# Side-chain changes in a minibinder against a Sel1 repeat protein

The binder covers a largely helical surface of a Sel1 repeat family protein from Alphaproteobacteria. Methionine, leucine, alanine and tryptophan side chains form a nonpolar patch there, bordered by asparagine-bearing loops and basic residues. All structures and effects on binding described here are computed predictions, and none has been measured.

Target sequence: MIDSSAYIDALAEAQSTTREDARVISLLEQACEEGDDRATYALAQCSRYGSFGYPLDTQKAHNLTKTLENSNIAEAIFNLARDYDIGHCVRADPKKAFALYMSAALLGDAESCAQVAQYFNRGEIVPLNRKIAKAWKARSKCDEKLIAPPYRRWLS

Starting sequence of the 65-residue binder: MKKKLLTKAELRKELRDIFMSISTKSSEELYKEYDEIKERVENEEMRELAEKFRENLDYYIKAIN

Backbone model:
């Protein structure tokens, strides 16, 4: 995993009382170019919400998130799973959505655990199994070590 | 018998696929597949990931029995 110093600098700038939005974006873009998956996810979220003056562009947000499908950024994988689940920016594909929810759930994403539970309660993509659905639902309420995107801390 | 070693991304996918079949395979089949994947792990970081997966697998297999 690549650990770009530009990403750390972007976080510091974003939290500064004298922050310059363009500098936050420039540092995130540099870190993303260097291959830091945290920065790619931060830019995806900036595209999704129009943060720091970054153009609001949900298709770009989806495309950036898609590049993280095999990363350890659990929340990005959850967002991608939801895109396939509801057909946002991509044709709906519940089988792919379930696989992605499982990936994120195994990385500790609580919302993905809840979605996995729902799939076992519906029995469409996997055989119905209420016992395992109940176990996944219980796991969704134990918010353990989620891999939170770093820019979320500076959005609040 | 030598097997092709997994990348970290491939390891996560293989482990996920075991879990996706938890309601259609026996415990013995699931653990056999896990053991076969673990033989393809090359470093300590990936072993720690596989061990975490084993703990999760144990928890959910117990939940359905």
């Amino acid at each position: 995993m690549i650990d770009s110093s530009a990403y750390i600098d972007a976080l510091a700038e974003a939290q500064s009382t004298t922050r310059e939005d363009a500098r936050v974006i420039s540092l995130l873009e540099q870190a993303c170019e260097e291959g830091d998956d945290r920065a790619t996810y931060a830019l995806a979220q900036c595209s999704r919400y129009g943060s720091f003056g970054y153009p609001l562009d949900t298709q770009k947000a989806h495309n950036l998130t898609k590049t993280l499908e095999n990363s350890n950024i659990a929340e990005a994988i959850f967002n991608l799973a939801r895109d396939y689940d509801i057909g946002h920016c991509v044709r709906a594909d519940p089988k792919k959505a379930f696989a992605l929810y499982m990936s994120a759930a195994l990385l500790g994403d609580a919302e993905s655990c809840a979605q996995v539970a729902q799939y076992f309660n519906r029995g469409e993509i996997v055989p119905l199994n209420r016992k395992i659905a109940k176990a996944w639902k219980a796991r969704s309420k134990c918010d353990e070590k989620l891999i939170a995107p770093p820019y979320r801390r500076w959005l609040s | 018998m030598k097997k092709k070693l997994l990348t970290k991304a491939e390891l996560r996918k293989e482990l996920r696929d075991i879990f996706m079949s938890i309601s259609t395979k026996s415990s013995e089949e699931l653990y056999k597949e896990y053991d076969e994947i673990k033989e393809r792990v090359e470093n300590e970081e990936m072993r720690e990931l596989a061990e975490k997966f084993r703990e999760n697998l144990d928890y959910y297999i117990k939940a359905i029995n």

Each step introduces one or more mutations into the working design, the best binder up to that point. Target residues are always marked as such, and all others belong to the binder.

## Helices 1 and 3 around target Leu106

Step 1 combines Leu49Ile and Asn56Gln in helix 3. Leu49 has no lasting contact with the target, while Asn56 hydrogen-bonds to target Arg139. The predicted effect is strongly positive, and both mutations enter the working design. Ile49 likewise has no stable partner, but Gln56 lies against target Leu106 and hydrogen-bonds to its backbone, and Arg16 gains a bond to the backbone of target Ala99. Glutamine's extra methylene plausibly brings its amide within reach of the target main chain, although neither mutation is tested alone.

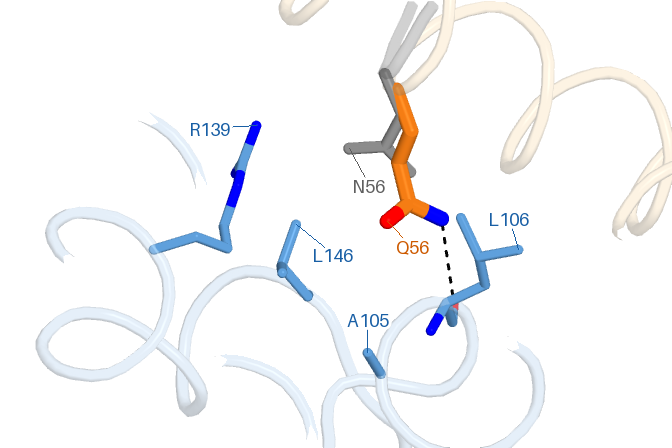
Asn56Gln near target Leu106 and Arg139, with the old side chain in gray, the new one in orange and target residues in blue. Each close-up shows one of several predicted models, with close polar atoms joined by dashes; the description keeps to bonds found in a majority of the models.

Step 2 makes Arg12Leu in helix 1, where the arginine rests against target Asn72. The change is computed to be highly unfavorable and is discarded. The binder can no longer be placed reliably on the target. This polar loop probably suits a long side chain that can donate hydrogen bonds better than a shorter hydrocarbon.

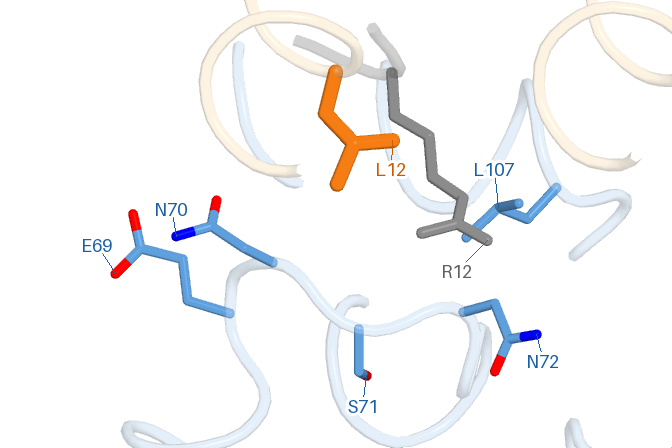
Arg12Leu beside target Asn70, Ser71, Asn72 and Leu107.

Step 3 joins Arg12Lys, Arg16Gly and Tyr60Glu. Arg12 touches target Asn72, and Arg16 stretches across target Ala99, Met102, Ser103 and Leu106, hydrogen-bonding to the serine and the alanine backbone. Tyr60, in helix 3, covers target Ala135 and Trp136. The modelled interface deteriorates sharply, and the working design stands. No dependable pose emerges. Glycine removes a well-connected side chain and may loosen the helix, and glutamate brings charge to a nonpolar surface, but the individual costs are unknown.

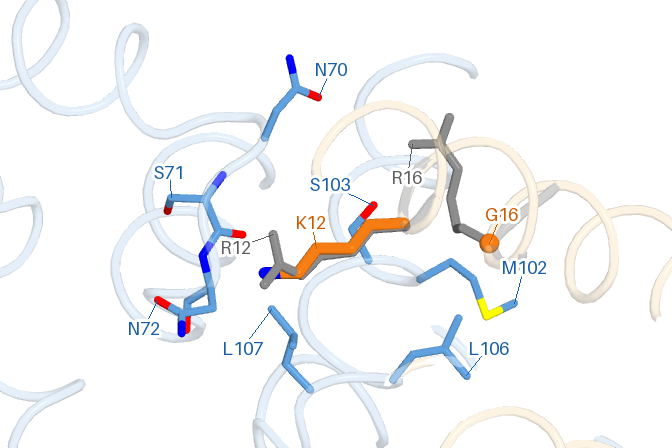
Arg16Gly and Arg12Lys, laid onto the earlier design's pose, near target Asn72, Met102, Ser103 and Leu106.

Step 4 introduces Phe19Met in helix 1, replacing a ring that contacts target Met102 and Leu106. The predicted effect is positive, so Met19 is carried forward. It keeps both partners and also reaches target Trp136. Ile22 gains contact with target Phe120, while Arg16 loses its bond to target Ala99. A flexible, unbranched side chain seems to follow this hydrophobic surface more closely than a rigid ring.

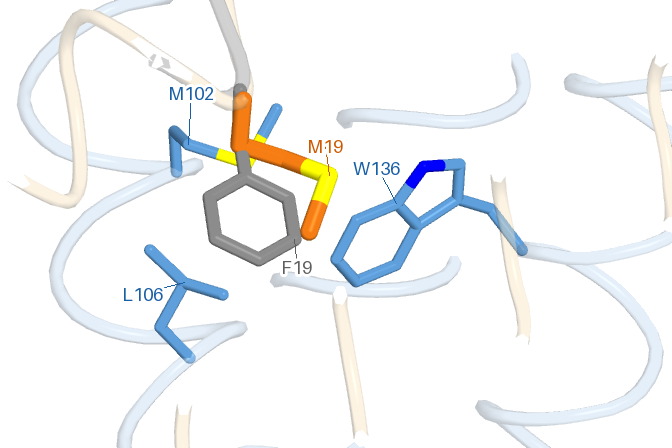
Phe19Met among target Met102, Leu106 and Trp136.

## Helix 3 and the loop after helix 1

Step 5 tests Tyr60Met, at a position now lying over target Ile132, Ala135 and Trp136. The predicted effect is neutral, and the working design retains tyrosine. Met60 exchanges target Ile132 for target Arg139 while keeping the other contacts, and Ile64 meets target Lys131. Neither the ring nor its hydroxyl appears essential here.

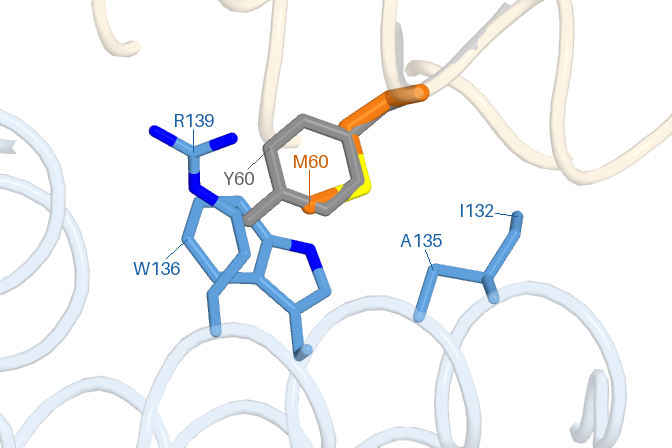
Tyr60Met with target Ile132, Ala135, Trp136 and Arg139.

Step 6 pairs Phe53Leu with Gln56Trp in helix 3. Both original residues touch target Leu106, and the glutamine also bonds to its backbone. The pair is computed to be very unfavorable and is dropped. Trp56 contacts target Leu106, Trp136 and Arg139 but lacks the hydrogen bond, Leu53 has no persistent partner, and Ile22 separates from target Phe120 and Ile132. The bulky indole may displace the binder, or leucine may be too short to replace the ring.

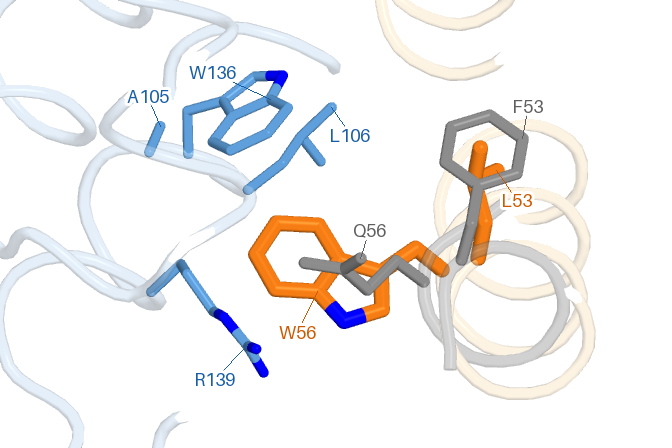
Gln56Trp and Phe53Leu near target Leu106, Trp136 and Arg139.

Step 7 comprises Ile22Val, Phe53Asp and Tyr59Phe. Loop residue Ile22 sits against target Phe120 and Ile132, Phe53 meets target Leu106, and Tyr59 in helix 3 only grazes target Ala135 and Ala138. The predicted effect is strongly negative, and none is kept. The variant has no convincing bound arrangement. A carboxylate beside target Leu106 is a likely liability, although the other mutations may contribute.

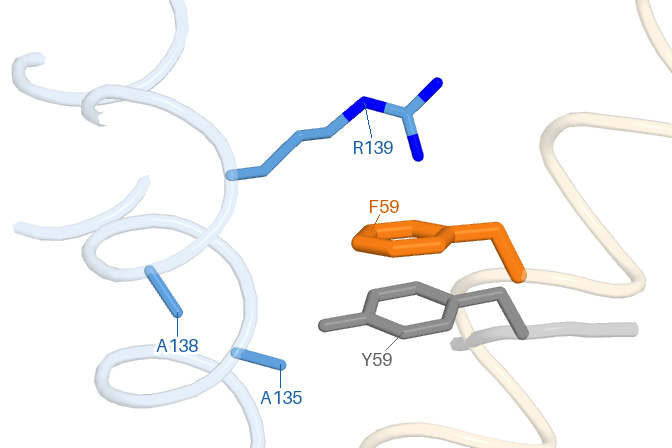
Tyr59Phe beside target Ala135, Ala138 and Arg139.

Step 8 brings together Thr7Asn, Ser23Asp and Tyr60Met. Of the loop residues, Thr7 has no regular target contact and Ser23 only brushes target Phe120, Pro127 and Asn129. Tyr60 covers target Ile132, Ala135 and Trp136. The modelled interface improves, and all three mutations join the working design.

Asp23 hydrogen-bonds to target Asn129 and touches target Ile132, Met60 rests on target Ala135 and Trp136, and Asn7 remains unengaged. The binder also shifts: Arg12 meets target Asn70 and Leu107 and bonds to the backbone of target Ser71, while Arg16 loses its packing against target Ser103 and Leu106. Since Tyr60Met alone is neutral, the polar contact from Asp23 is an attractive explanation, but it is not isolated.

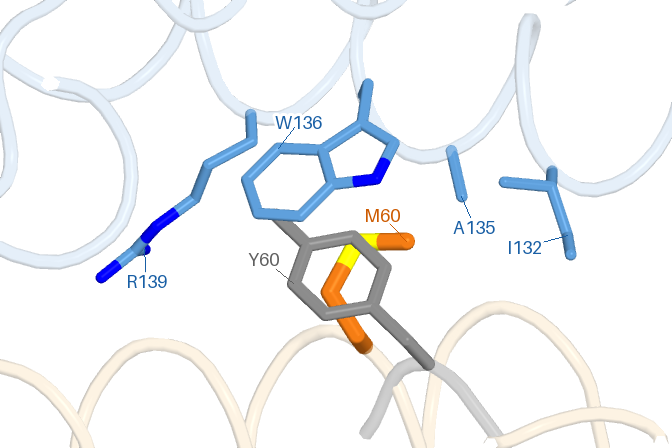
Tyr60Met shown against target Ile132, Ala135, Trp136 and Arg139.

Step 9 makes Ile64Tyr near the end of helix 3, where the isoleucine touches target Lys131 and hydrogen-bonds to it through the binder backbone. The modelled interface is about as good as before, and Ile64 stays. Tyrosine preserves both interactions and, along with Ile22, gains contact with target Ile132. Extra packing at this edge apparently adds little.

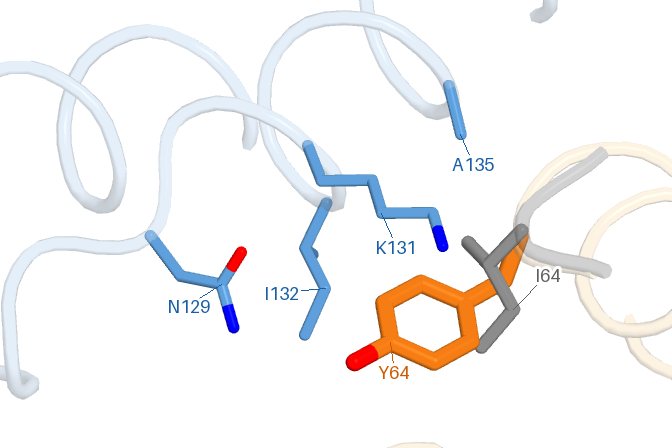
Ile64Tyr near target Asn129, Lys131 and Ile132.

Step 10 combines Asp23Glu, Gln56Leu and Tyr59Phe. Asp23 engages target Asn129 and Ile132, while Gln56 touches target Leu106 and now bonds to target Arg139. Tyr59 lies along target Ala138, Arg139 and Cys142, bonding to the arginine's backbone. The set is computed to be unfavorable and is not adopted. Glu23 keeps the aspartate's contacts, whereas Leu56 and Phe59 stay in contact but lose their hydrogen bonds. Those losses probably outweigh the leucine's added contact with target Trp136.

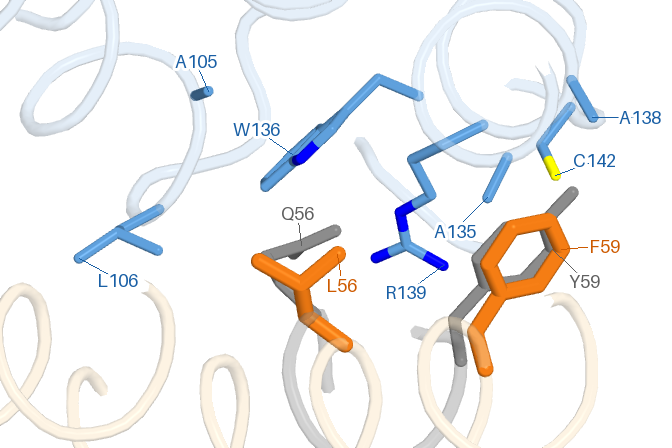
Gln56Leu and Tyr59Phe with target Leu106, Trp136, Ala138, Arg139 and Cys142.

## The central patch and the target Asn72 loop

Step 11 introduces Met19Leu, Phe53Tyr and Tyr59Asp. Met19 spans target Met102, Leu106 and Trp136. Phe53 leans on target Leu106, with a hydrogen bond between their backbones, and Tyr59 covers target Ala138, Arg139 and Cys142. A large negative effect is predicted, leaving the working design unchanged. The pose is too uncertain to assign contacts. Trading the broad tyrosine ring for a short, charged side chain is one plausible cause.

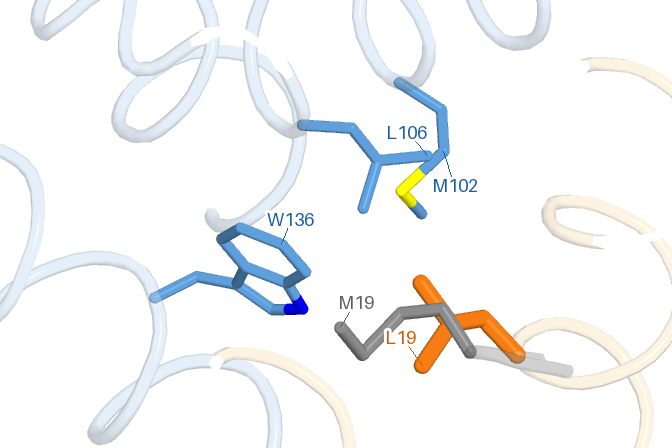
Met19Leu among target Met102, Leu106 and Trp136.

Step 12 consists of Ala9Leu in helix 1 with Glu48Asp and Phe53Tyr in helix 3. Ala9 skims target Asn70, Glu48 hydrogen-bonds to target Asn72, and Phe53 engages target Leu106. The modelled interface deteriorates, and the variant is set aside. Leu9 remains marginal, and the shorter Asp48 loses the hydrogen bond. Tyr53 reaches target Leu107 but gives up its backbone bond to target Leu106. Either missing bond could account for the decline.

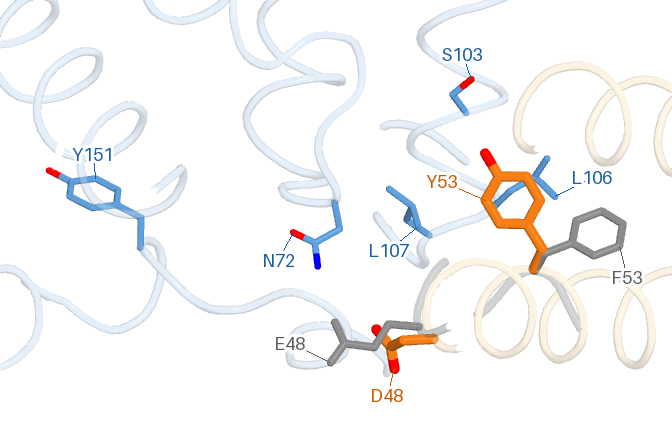
Phe53Tyr and Glu48Asp near target Asn72, Leu106 and Leu107.

Step 13 applies Met19Ile, Ile49Asn and Met60Phe. Met19 contacts target Met102, Leu106 and Trp136, Ile49 now rests on target Asn72 and Leu107, and Met60 covers target Ala135 and Trp136. Together they are computed to be highly unfavorable, and none is retained. Ile19 and Phe60 keep their predecessors' partners. Asn49 bonds to target Asn72, which Glu48 ceases to do, and both position 49 and Arg12 lose contact with target Leu107. Uncovering that leucine may be costly, as may the less adaptable shapes replacing the methionines.

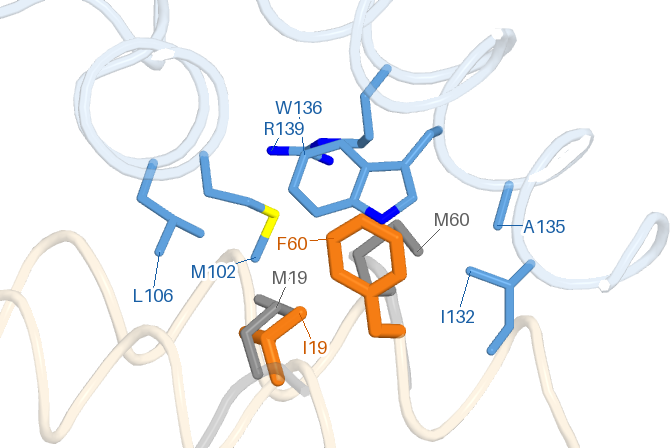
Met19Ile and Met60Phe with target Met102, Leu106, Ala135 and Trp136.

## The edge around target Lys131

Step 14 makes Ile64Ala, shortening the side chain that touches target Lys131. Essentially no effect is predicted, and the working design keeps isoleucine. Alanine loses the packing but retains the backbone hydrogen bond. As with tyrosine, side-chain size seems to matter little here.

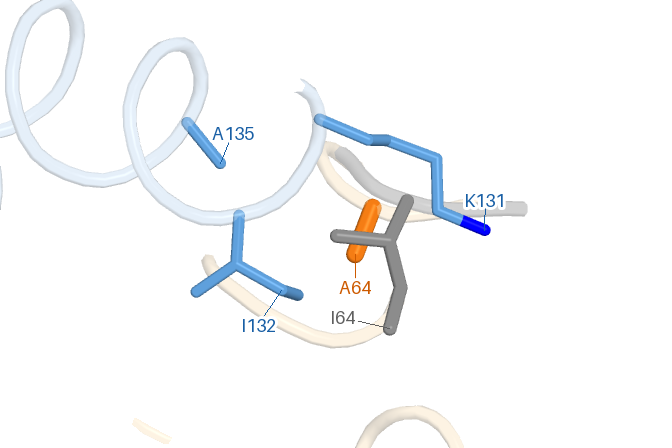
Ile64Ala beside target Lys131, Ile132 and Ala135.

Step 15 groups Asp23Glu, Phe53Met and Glu55Gln. Asp23 engages target Asn129 and Ile132, Phe53 engages target Leu106, and Glu55 in helix 3 scarcely reaches target Arg139 and Leu146. The combination is computed to be neutral and is not carried forward. Glu23 adds a salt bridge to target Lys131, Met53 reproduces the phenylalanine's interactions, and Gln55 stays peripheral, while Ala63 loses contact with target Ala135. The contacts do not establish why the salt bridge brings no net gain.

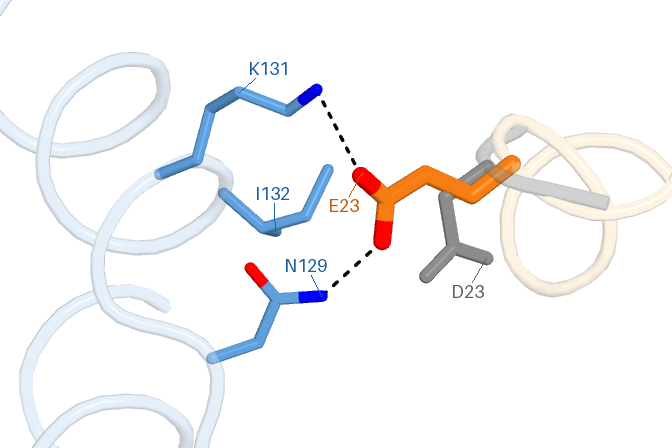
Asp23Glu with target Asn129, Lys131 and Ile132.

Step 16 combines Leu15Tyr, Met60Val and Ile64Phe. Leu15 in helix 1 lightly touches target Leu106, Met60 covers target Ala135 and Trp136, and Ile64 engages target Lys131. The modelled interface deteriorates greatly, and the mutations are discarded. Tyr15 remains marginal, Val60 reaches only target Trp136, and Phe64 gains target Ile132 but loses the backbone bond. Glu48 also loses its bond to target Asn72. Valine's short reach and poor helix propensity may contribute, as may the added bulk at position 15.

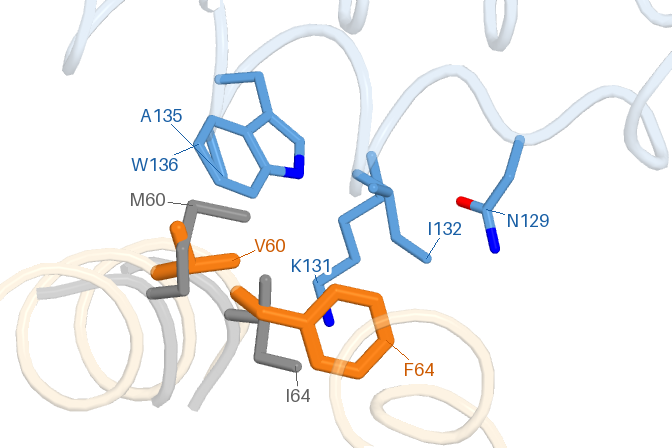
Ile64Phe and Met60Val near target Lys131, Ile132, Ala135 and Trp136.

## The interface as a whole

The best design is the one from step 8, carrying Thr7Asn, Phe19Met, Ser23Asp, Leu49Ile, Asn56Gln and Tyr60Met. Its interface is predicted with confidence and is computed to be far more favorable than that of the starting binder.

Final sequence: MKKKLLNKAELRKELRDIMMSIDTKSSEELYKEYDEIKERVENEEMREIAEKFREQLDYMIKAIN

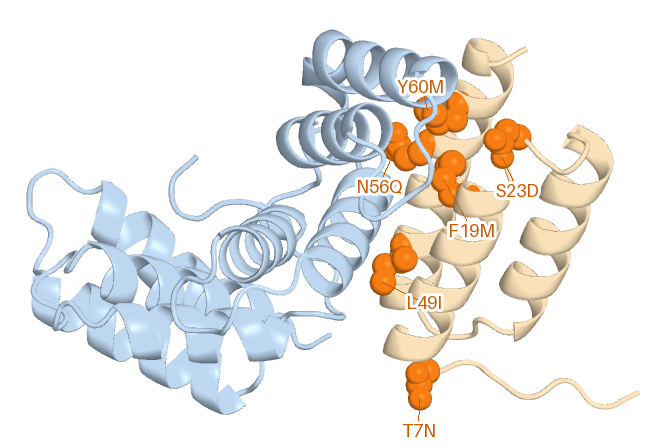
The final complex, with the target in pale blue, the binder in pale orange and side chains that differ from the start as orange spheres.

The predictions favor a nonpolar center over target Met102, Leu106, Leu107 and Trp136. Methionine is preferred to phenylalanine at position 19, the only gain traced to a single mutation. Ile49, phenylalanine or possibly methionine at 53, and methionine or tyrosine at 60 complete this center. Met20, which is never varied, covers target Phe98, Phe120 and Val126.

Around it, the predictions favor polar side chains long enough to form hydrogen bonds: Arg12 and Glu48 at the target Asn72 loop, Arg16 at target Ser103, an acidic residue at 23 for target Asn129, and Gln56 and Tyr59 at target Arg139. Position 64 tolerates both alanine and tyrosine.

The predictions argue most directly against leucine at position 12. With less certainty, because the mutations come in groups, they also disfavor glycine at 16, acidic residues at 53, 59 or 60, asparagine at 49, valine at 60, and substitutions that sacrifice the hydrogen bonds at 48, 56 or 59.